# Shaping a nanobody interface against YjcQ

The starting design is a 123-residue nanobody whose three CDR loops sit on a mostly helical face of YjcQ, a protein from Lysinibacillus.

Target, possibly a single domain of the protein: MNKETIEKRKDLRMHLLIHLYEHYFKNKDKARYLRMKTEDIIADSETELAYKYLVDKGFVKNQSTSSITTLIITVDGIDFLESHILN

Starting nanobody: QVQLQESGGGLVQAGGSLRLSCTTSGLTSSIYNLSWFRQAPGEEREFVGAILWLVPITDYADSVKGRFTISRDNAKNTFYLQMNSLKTEDTAVYYCAARSIKSLRVGGEYDYWGQGTQVTVSS

Here is the predicted structure of the unmutated complex.
Amino acid sequence: MNKETIEKRKDLRMHLLIHLYEHYFKNKDKARYLRMKTEDIIADSETELAYKYLVDKGFVKNQSTSSITTLIITVDGIDFLESHILN
Amino acid sequence: QVQLQESGGGLVQAGGSLRLSCTTSGLTSSIYNLSWFRQAPGEEREFVGAILWLVPITDYADSVKGRFTISRDNAKNTFYLQMNSLKTEDTAVYYCAARSIKSLRVGGEYDYWGQGTQVTVSS
């Protein structure tokens, strides 16, 4: 595994976390959780691994059925982004 | 350096379809997302939809959800706005834009803009 692959994985995790952050704060009229088809997550192994990393890290909570996955950023994820990426 | 160029605008009857293209160059993983905006005369620029740079997750404005689709072709360095079931209120100049992770740190404004392409929907 080379440095470029590691950087791409780090960037992907950061992009997914930022997307959930924006969804969480974007509109008061929308649900704070993001609903995705479970098949869209598991179809790409890098995307699946990135979400698993964020869940294991405690930055994202998920609930999955065979068809639907819901995702929400946690307070720890918010704090991380605001302290390290969005400061 | 990042460059964005729209094409595909034109005249179309209500109920019709049109596909806009945005040809890109200089995009890297420091780019967070790509978006379409539109602006009718005398109106504020309005968000239409976005796609993340590293994964094809899309978001849409409620006014276009279900009618418009964003996609991209990385081999051609192009992303698209497929517009179906067009209405007269979709008439506007359409812009593509890109936003960096760095600009999220300084207010989240879009850093890079195309020049726009006119879409006119007749009744």

Numbering is sequential along each chain, with no antibody scheme. The binder's Tyr32, Leu52 and Leu54 gather around the target helix carrying Asp11, His15 and His19, while CDR3 reaches across target Ile18 toward Ile85 and Leu86. Binder Arg99 and Asp62 form salt bridges with target Glu22 and Lys30, respectively.

All structures here are computed, so every effect on binding is a prediction, not a measurement. Each variant is compared with the parent, meaning the best design so far.

## Around target His19

Replacing Leu52 with Gln in CDR2 is predicted to be severely damaging. Leucine lies against target His19, and with glutamine the model finds no reliable pose. A polar amide is probably a poor substitute for hydrocarbon against that ring.

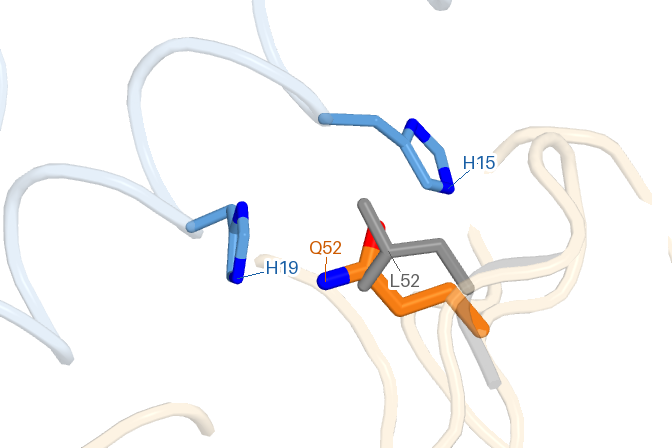
Leu52 to Gln beside target His15 and His19, with the old side chain gray, the new one orange and target residues blue. These views use one predicted model apiece and draw its polar contacts as dashes; some don't hold up in repeat predictions, and the text doesn't count them.

Changing Tyr32 to Phe in CDR1 is predicted to boost binding, and this variant becomes the parent. The ring keeps its contacts with target His15, Ile18 and His19, while the hydrogen bonds to Glu22 and the His19 backbone disappear. Those bonds may not repay the cost of stripping water from the hydroxyl.

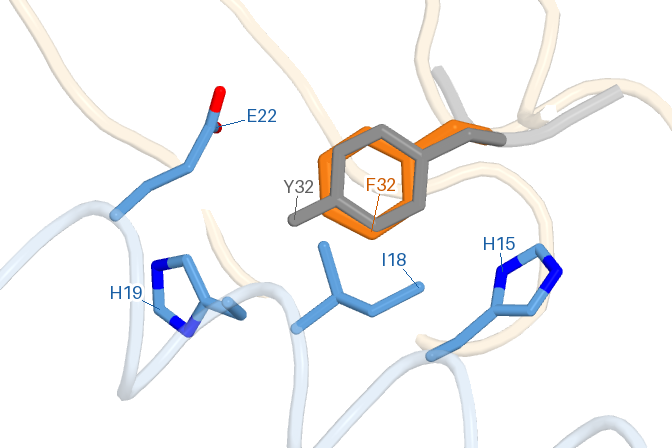
Tyr32 to Phe with target His15, Ile18, His19 and Glu22.

## CDR3 and the neighboring loops

A variant combining Ile101 to Pro with Arg105 to Leu is inferior by the score. Isoleucine rests on target Met14 and His15, whereas proline only grazes Ile18. Leu105 gains nonpolar contact with target Tyr21 and Ile85 but cannot make arginine's hydrogen bond to the Ile85 backbone. Binder Ser29 also loses its hydrogen bond to target Asp11.

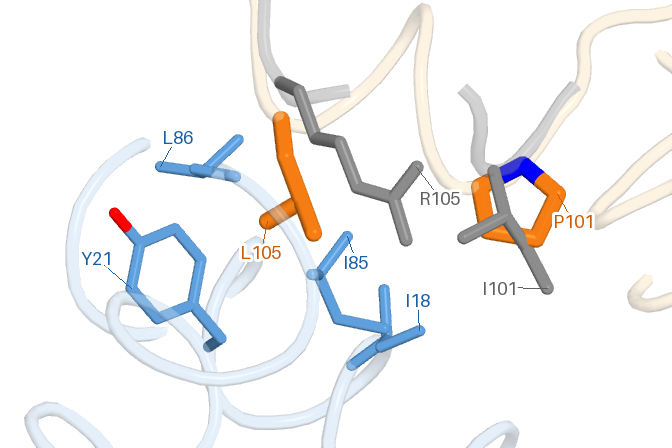
Arg105 to Leu and Ile101 to Pro near target Ile18, Tyr21, Ile85 and Leu86, with the old binder superimposed on the new pose.

Arg105 to Leu alone also gives weaker predicted binding. Leucine again touches target Tyr21, Ile85 and Leu86. In this parent, the added packing apparently does not make up for losing arginine and its backbone hydrogen bond.

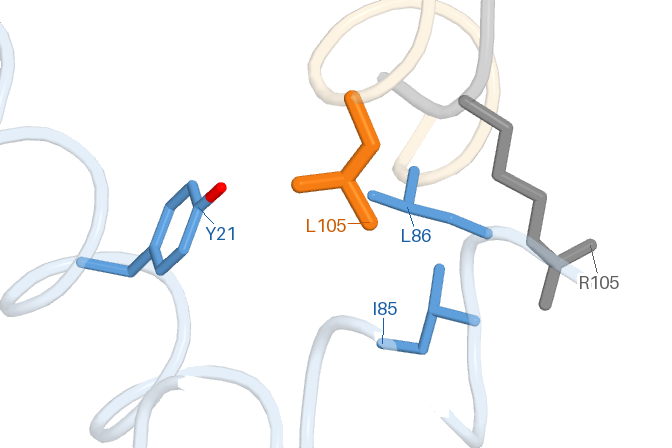
Arg105 to Leu with target Tyr21, Ile85 and Leu86.

With Leu52 to Met and Arg105 to Ala, the nanobody is less likely to bind, by the model. Methionine extends from target His19 to His15 and Leu16, while alanine keeps the contact with target Leu86 but drops the bond to Ile85. Either replacement could be responsible.

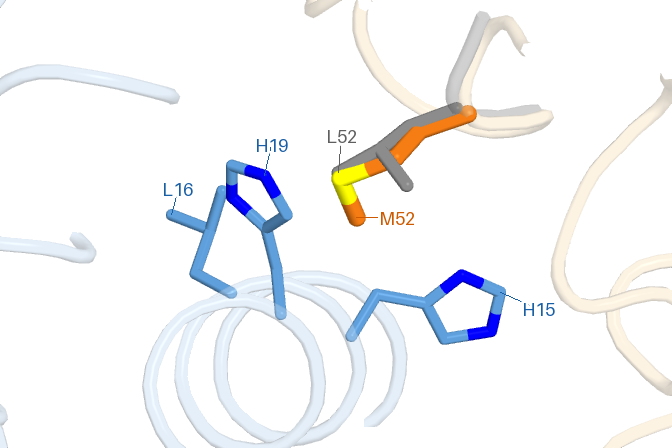
Leu52 to Met with target His15, Leu16 and His19.

Pairing Phe32 to Trp with Leu54 to His is predicted to diminish binding sharply. The original residues flank target His15, with Leu54 also covering Asp11 and Leu12, and the variant has no dependable pose. The larger indole may crowd the helix, or histidine may be too polar for leucine's place.

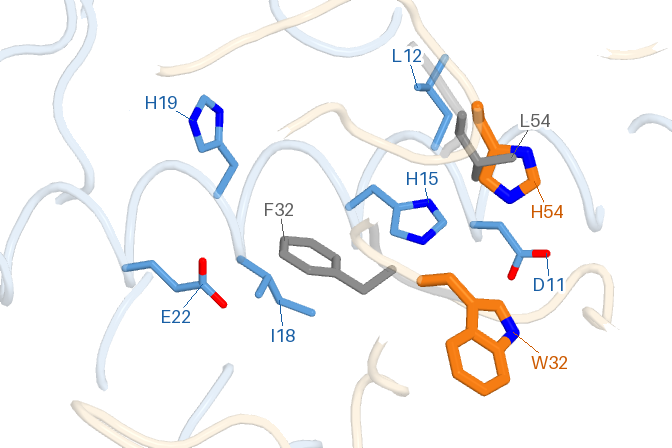
Phe32 to Trp and Leu54 to His with target Asp11, Leu12, His15, Ile18, His19 and Glu22.

Leu104 to Ala is far inferior by the score. Alanine still touches target Ile18, but binder Arg105 shifts toward target Met14, losing its hold on Ile85 and Leu86. In this parent, Leu104 seems to help position its neighbor.

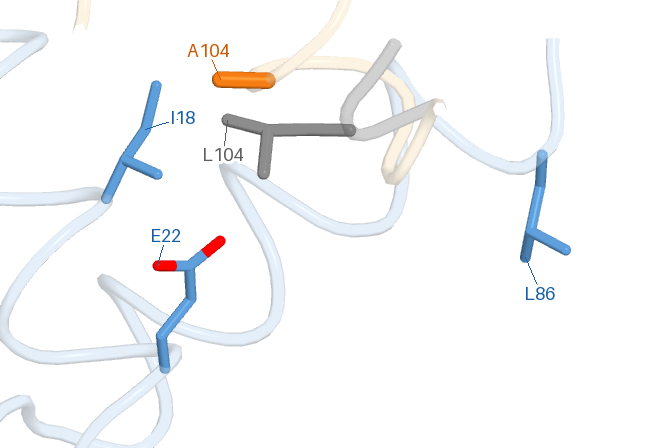
Leu104 to Ala with target Ile18, Glu22 and Leu86.

Predicted binding is much weaker when Ile101 becomes Phe. The ring keeps target His15 but exchanges Met14 for Ile18, and the hydrogen bond from binder Ser29 to target Asp11 is lost. The extra bulk may disturb how the loops sit on the helix.

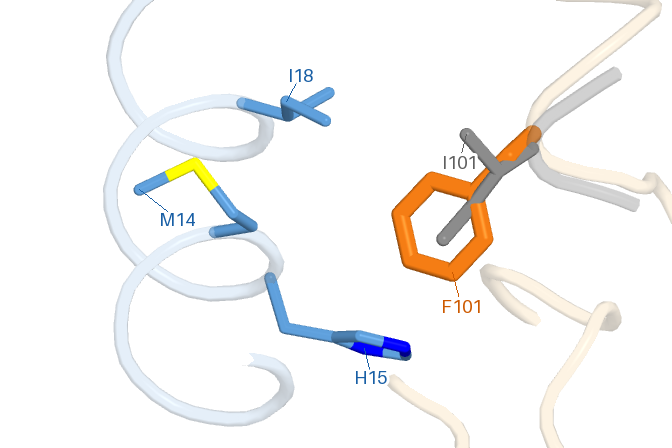
Ile101 to Phe with target Met14, His15 and Ile18.

## The CDR2 tip and the loops along the target helix

Val55 to Gln together with Leu104 to Met makes the design much less likely to bind, by the model. Glutamine stays against target Leu12 and adds hydrogen bonds to Asp44 and Thr47, while methionine preserves the contact with target Ile18. These contacts do not explain the decline, a reminder that extra hydrogen bonds need not help.

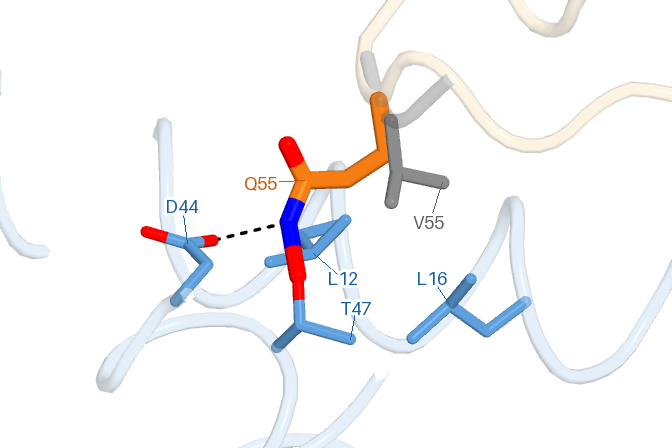
Val55 to Gln with target Leu12, Leu16, Asp44 and Thr47.

Ser29 to Asp plus Leu54 to Asn is predicted to be highly damaging. Serine hydrogen-bonds to target Asp11, whereas aspartate puts a second negative charge beside it. Asparagine only brushes target Asp11 and His15 and leaves Leu12, giving up leucine's close fit. Repulsion and lost packing could both contribute.

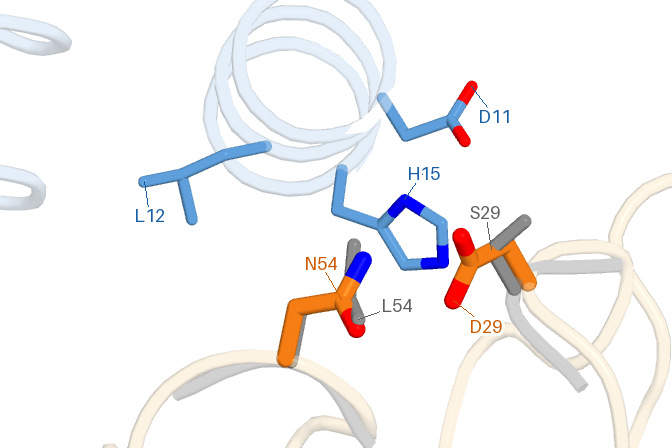
Ser29 to Asp and Leu54 to Asn with target Asp11, Leu12 and His15.

The combination of Val55 to Ala and Ile101 to Pro is far superior by the score, and both replacements pass into the new parent. Where valine presses on target Leu12, alanine only skims Leu12, Leu16 and Thr47, and the neighboring binder Pro56 now meets target Asp44. Pro101 moves from isoleucine's site on target Met14 and His15 to Ile18, while binder Arg105 loses its bond to target Ile85.

A smaller side chain may let CDR2 settle, and proline may stiffen CDR3. Neither replacement is tested alone, so the credit belongs to the pair.

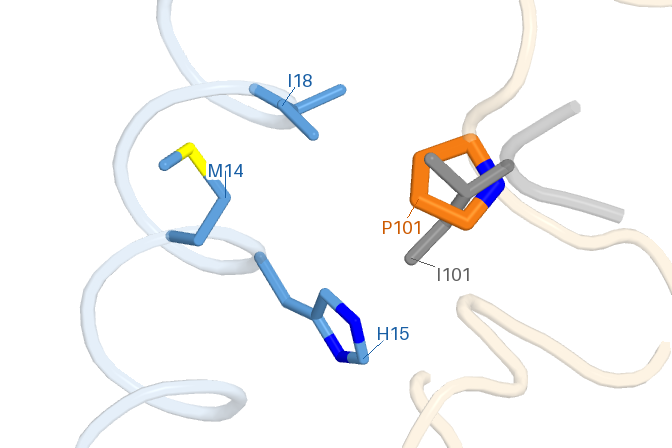
Ile101 to Pro with target Met14, His15 and Ile18.

Replacing Ile57 with Trp and Pro101 with Leu is predicted to weaken binding greatly. The parent residues rest on target Met36 and Ile18, respectively, but the variant yields no trustworthy pose. Both new side chains are larger, so crowding is plausible, as is a loss of proline's rigidity.

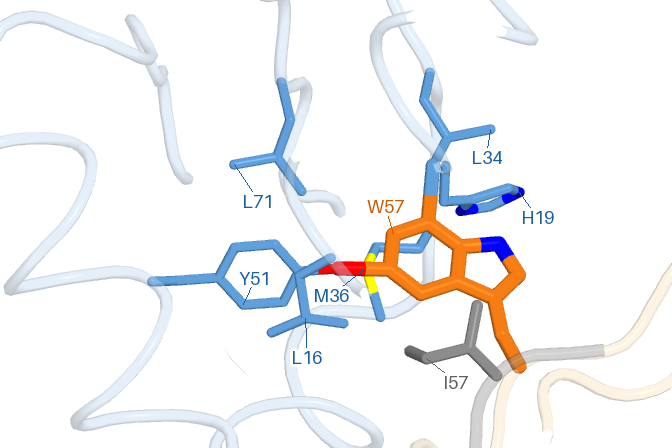
Ile57 to Trp with target Leu16, His19, Leu34, Met36, Tyr51 and Leu71.

## CDR1 and the flank of CDR2

A variant carrying Ser29 to Tyr and Phe32 to Asn is far less likely to bind, by the model. In the parent, serine fits against target Lys8 and Asp11, and phenylalanine spans His15, Ile18 and His19. No convincing pose remains, perhaps because a small contact becomes bulky while a broad nonpolar one becomes small and polar.

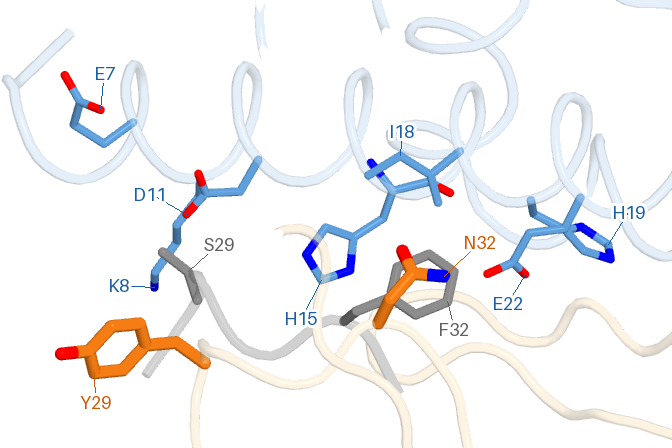
Phe32 to Asn and Ser29 to Tyr with target Glu7, Lys8, Asp11, His15, Ile18, His19 and Glu22.

Phe32 to Thr with Asp59 to Glu gives much weaker predicted binding. Threonine reaches target His15 and Ile18 but not His19. Glutamate keeps aspartate's hydrogen bond to target His19, adds one to His23 and touches Leu34. Losing the aromatic ring is a plausible cause, although this pairing cannot isolate it.

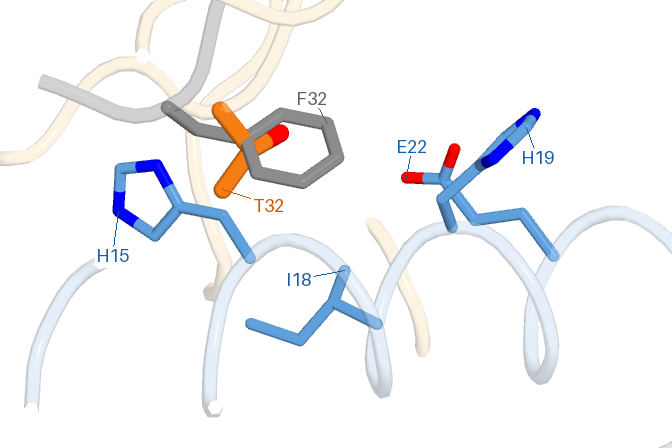
Phe32 to Thr with target His15, Ile18, His19 and Glu22.

Ile57 to Phe is predicted to be strongly damaging. The ring reaches beyond target Met36 to Leu16, Thr47 and Tyr51, yet binder Pro56 comes away from target Asp44. The broader contact may come at the price of displacing the CDR2 tip.

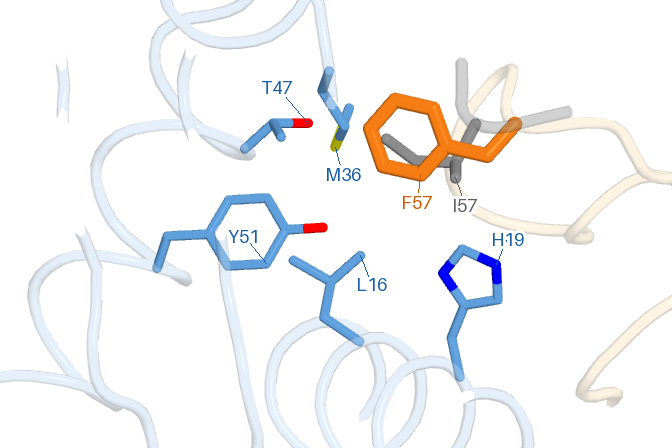
Ile57 to Phe with target Leu16, His19, Met36, Thr47 and Tyr51.

## CDR3 at the Tyr21, Leu81 and Ile85 patch

Making Leu104 to Ala and Arg105 to Leu together is predicted to be advantageous, and this variant becomes the parent. Before the change, Leu104 covers target Ile18, Tyr21, Leu81 and Ile85, while Arg105 touches only Leu86. Afterward, Leu105 takes over the Tyr21, Leu81 and Ile85 patch, and Ala104 has just a glancing contact with Ile18 and Glu22. Binder Pro101 shifts to target His15, and Ser29 loses its bond to target Asp11.

Each replacement alone lowers the score of an earlier parent. Together they may work because alanine vacates the space that the new leucine fills. The background also matters potentially: Ala55 and Pro101 are now present, and Arg105 has no backbone hydrogen bond left to lose.

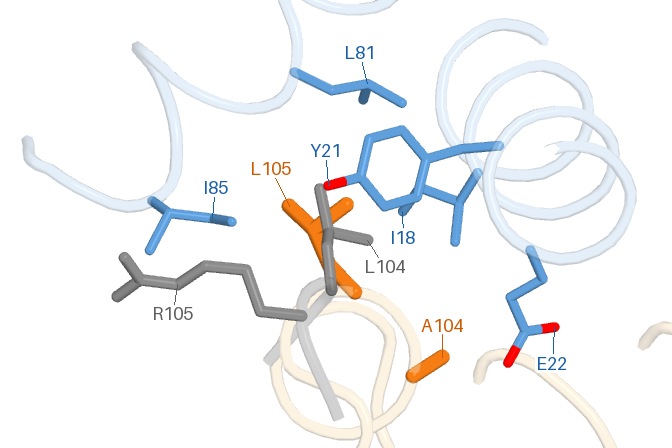
Leu104 to Ala and Arg105 to Leu near target Ile18, Tyr21, Glu22, Leu81 and Ile85, with the old binder superimposed on the new pose.

Pro56 to Glu combined with Pro101 to Ile is predicted to diminish binding substantially. Pro56 lies against target Asp44, whereas glutamate finds no stable partner, possibly because the two acids repel. Isoleucine touches target His15 and Ile18, while binder Leu105 slips off target Leu81. Removing both prolines may also loosen the loops.

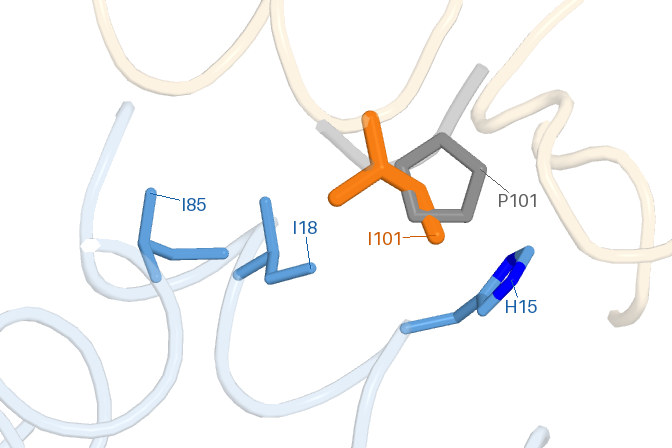
Pro101 to Ile with target His15, Ile18 and Ile85.

## The complete interface

The best design overall carries Tyr32 to Phe, Val55 to Ala, Ile101 to Pro, Leu104 to Ala and Arg105 to Leu. It is far superior to the start by the score, and its interface is modeled with confidence.

Final nanobody: QVQLQESGGGLVQAGGSLRLSCTTSGLTSSIFNLSWFRQAPGEEREFVGAILWLAPITDYADSVKGRFTISRDNAKNTFYLQMNSLKTEDTAVYYCAARSPKSALVGGEYDYWGQGTQVTVSS

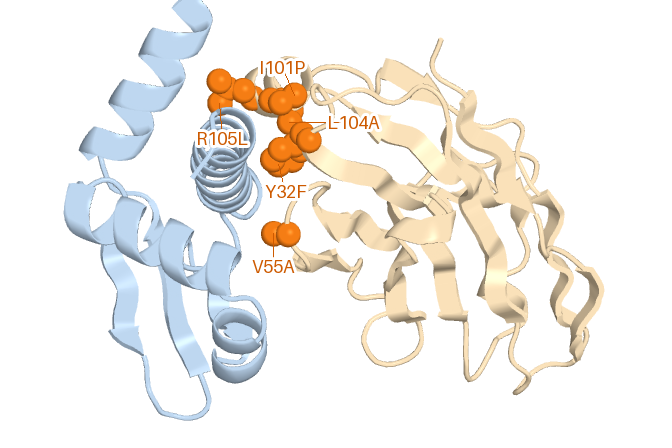
The whole final complex, with the target pale blue, the binder pale orange and side chains that differ from the start shown as orange spheres.

The predictions favor a closely fitted, largely nonpolar cover for the target helix running from Asp11 to His19. On the binder, that means phenylalanine at 32 across target His15, Ile18 and His19, flanked by leucines at 52 and 54. Isoleucine at 57 suits target Met36, with Pro56 beside target Asp44. Ala55 and Pro101 are favored as a pair, as are Ala104 and Leu105 in that background, leaving one leucine on target Tyr21, Leu81 and Ile85.

The favored design also keeps binder Asp59 hydrogen-bonded to target His19, along with the salt bridges from Arg99 to target Glu22 and Asp62 to target Lys30, though none is tested in isolation.

The predictions argue against glutamine at binder position 52 and aromatic bulk at 57 or 101. Less directly, because the evidence comes from paired replacements, they discourage polar residues at 32 and 54 and acids facing target Asp11 or Asp44. Additional contacts are not enough on their own: the model appears to prefer side chains that fit without displacing their neighbors.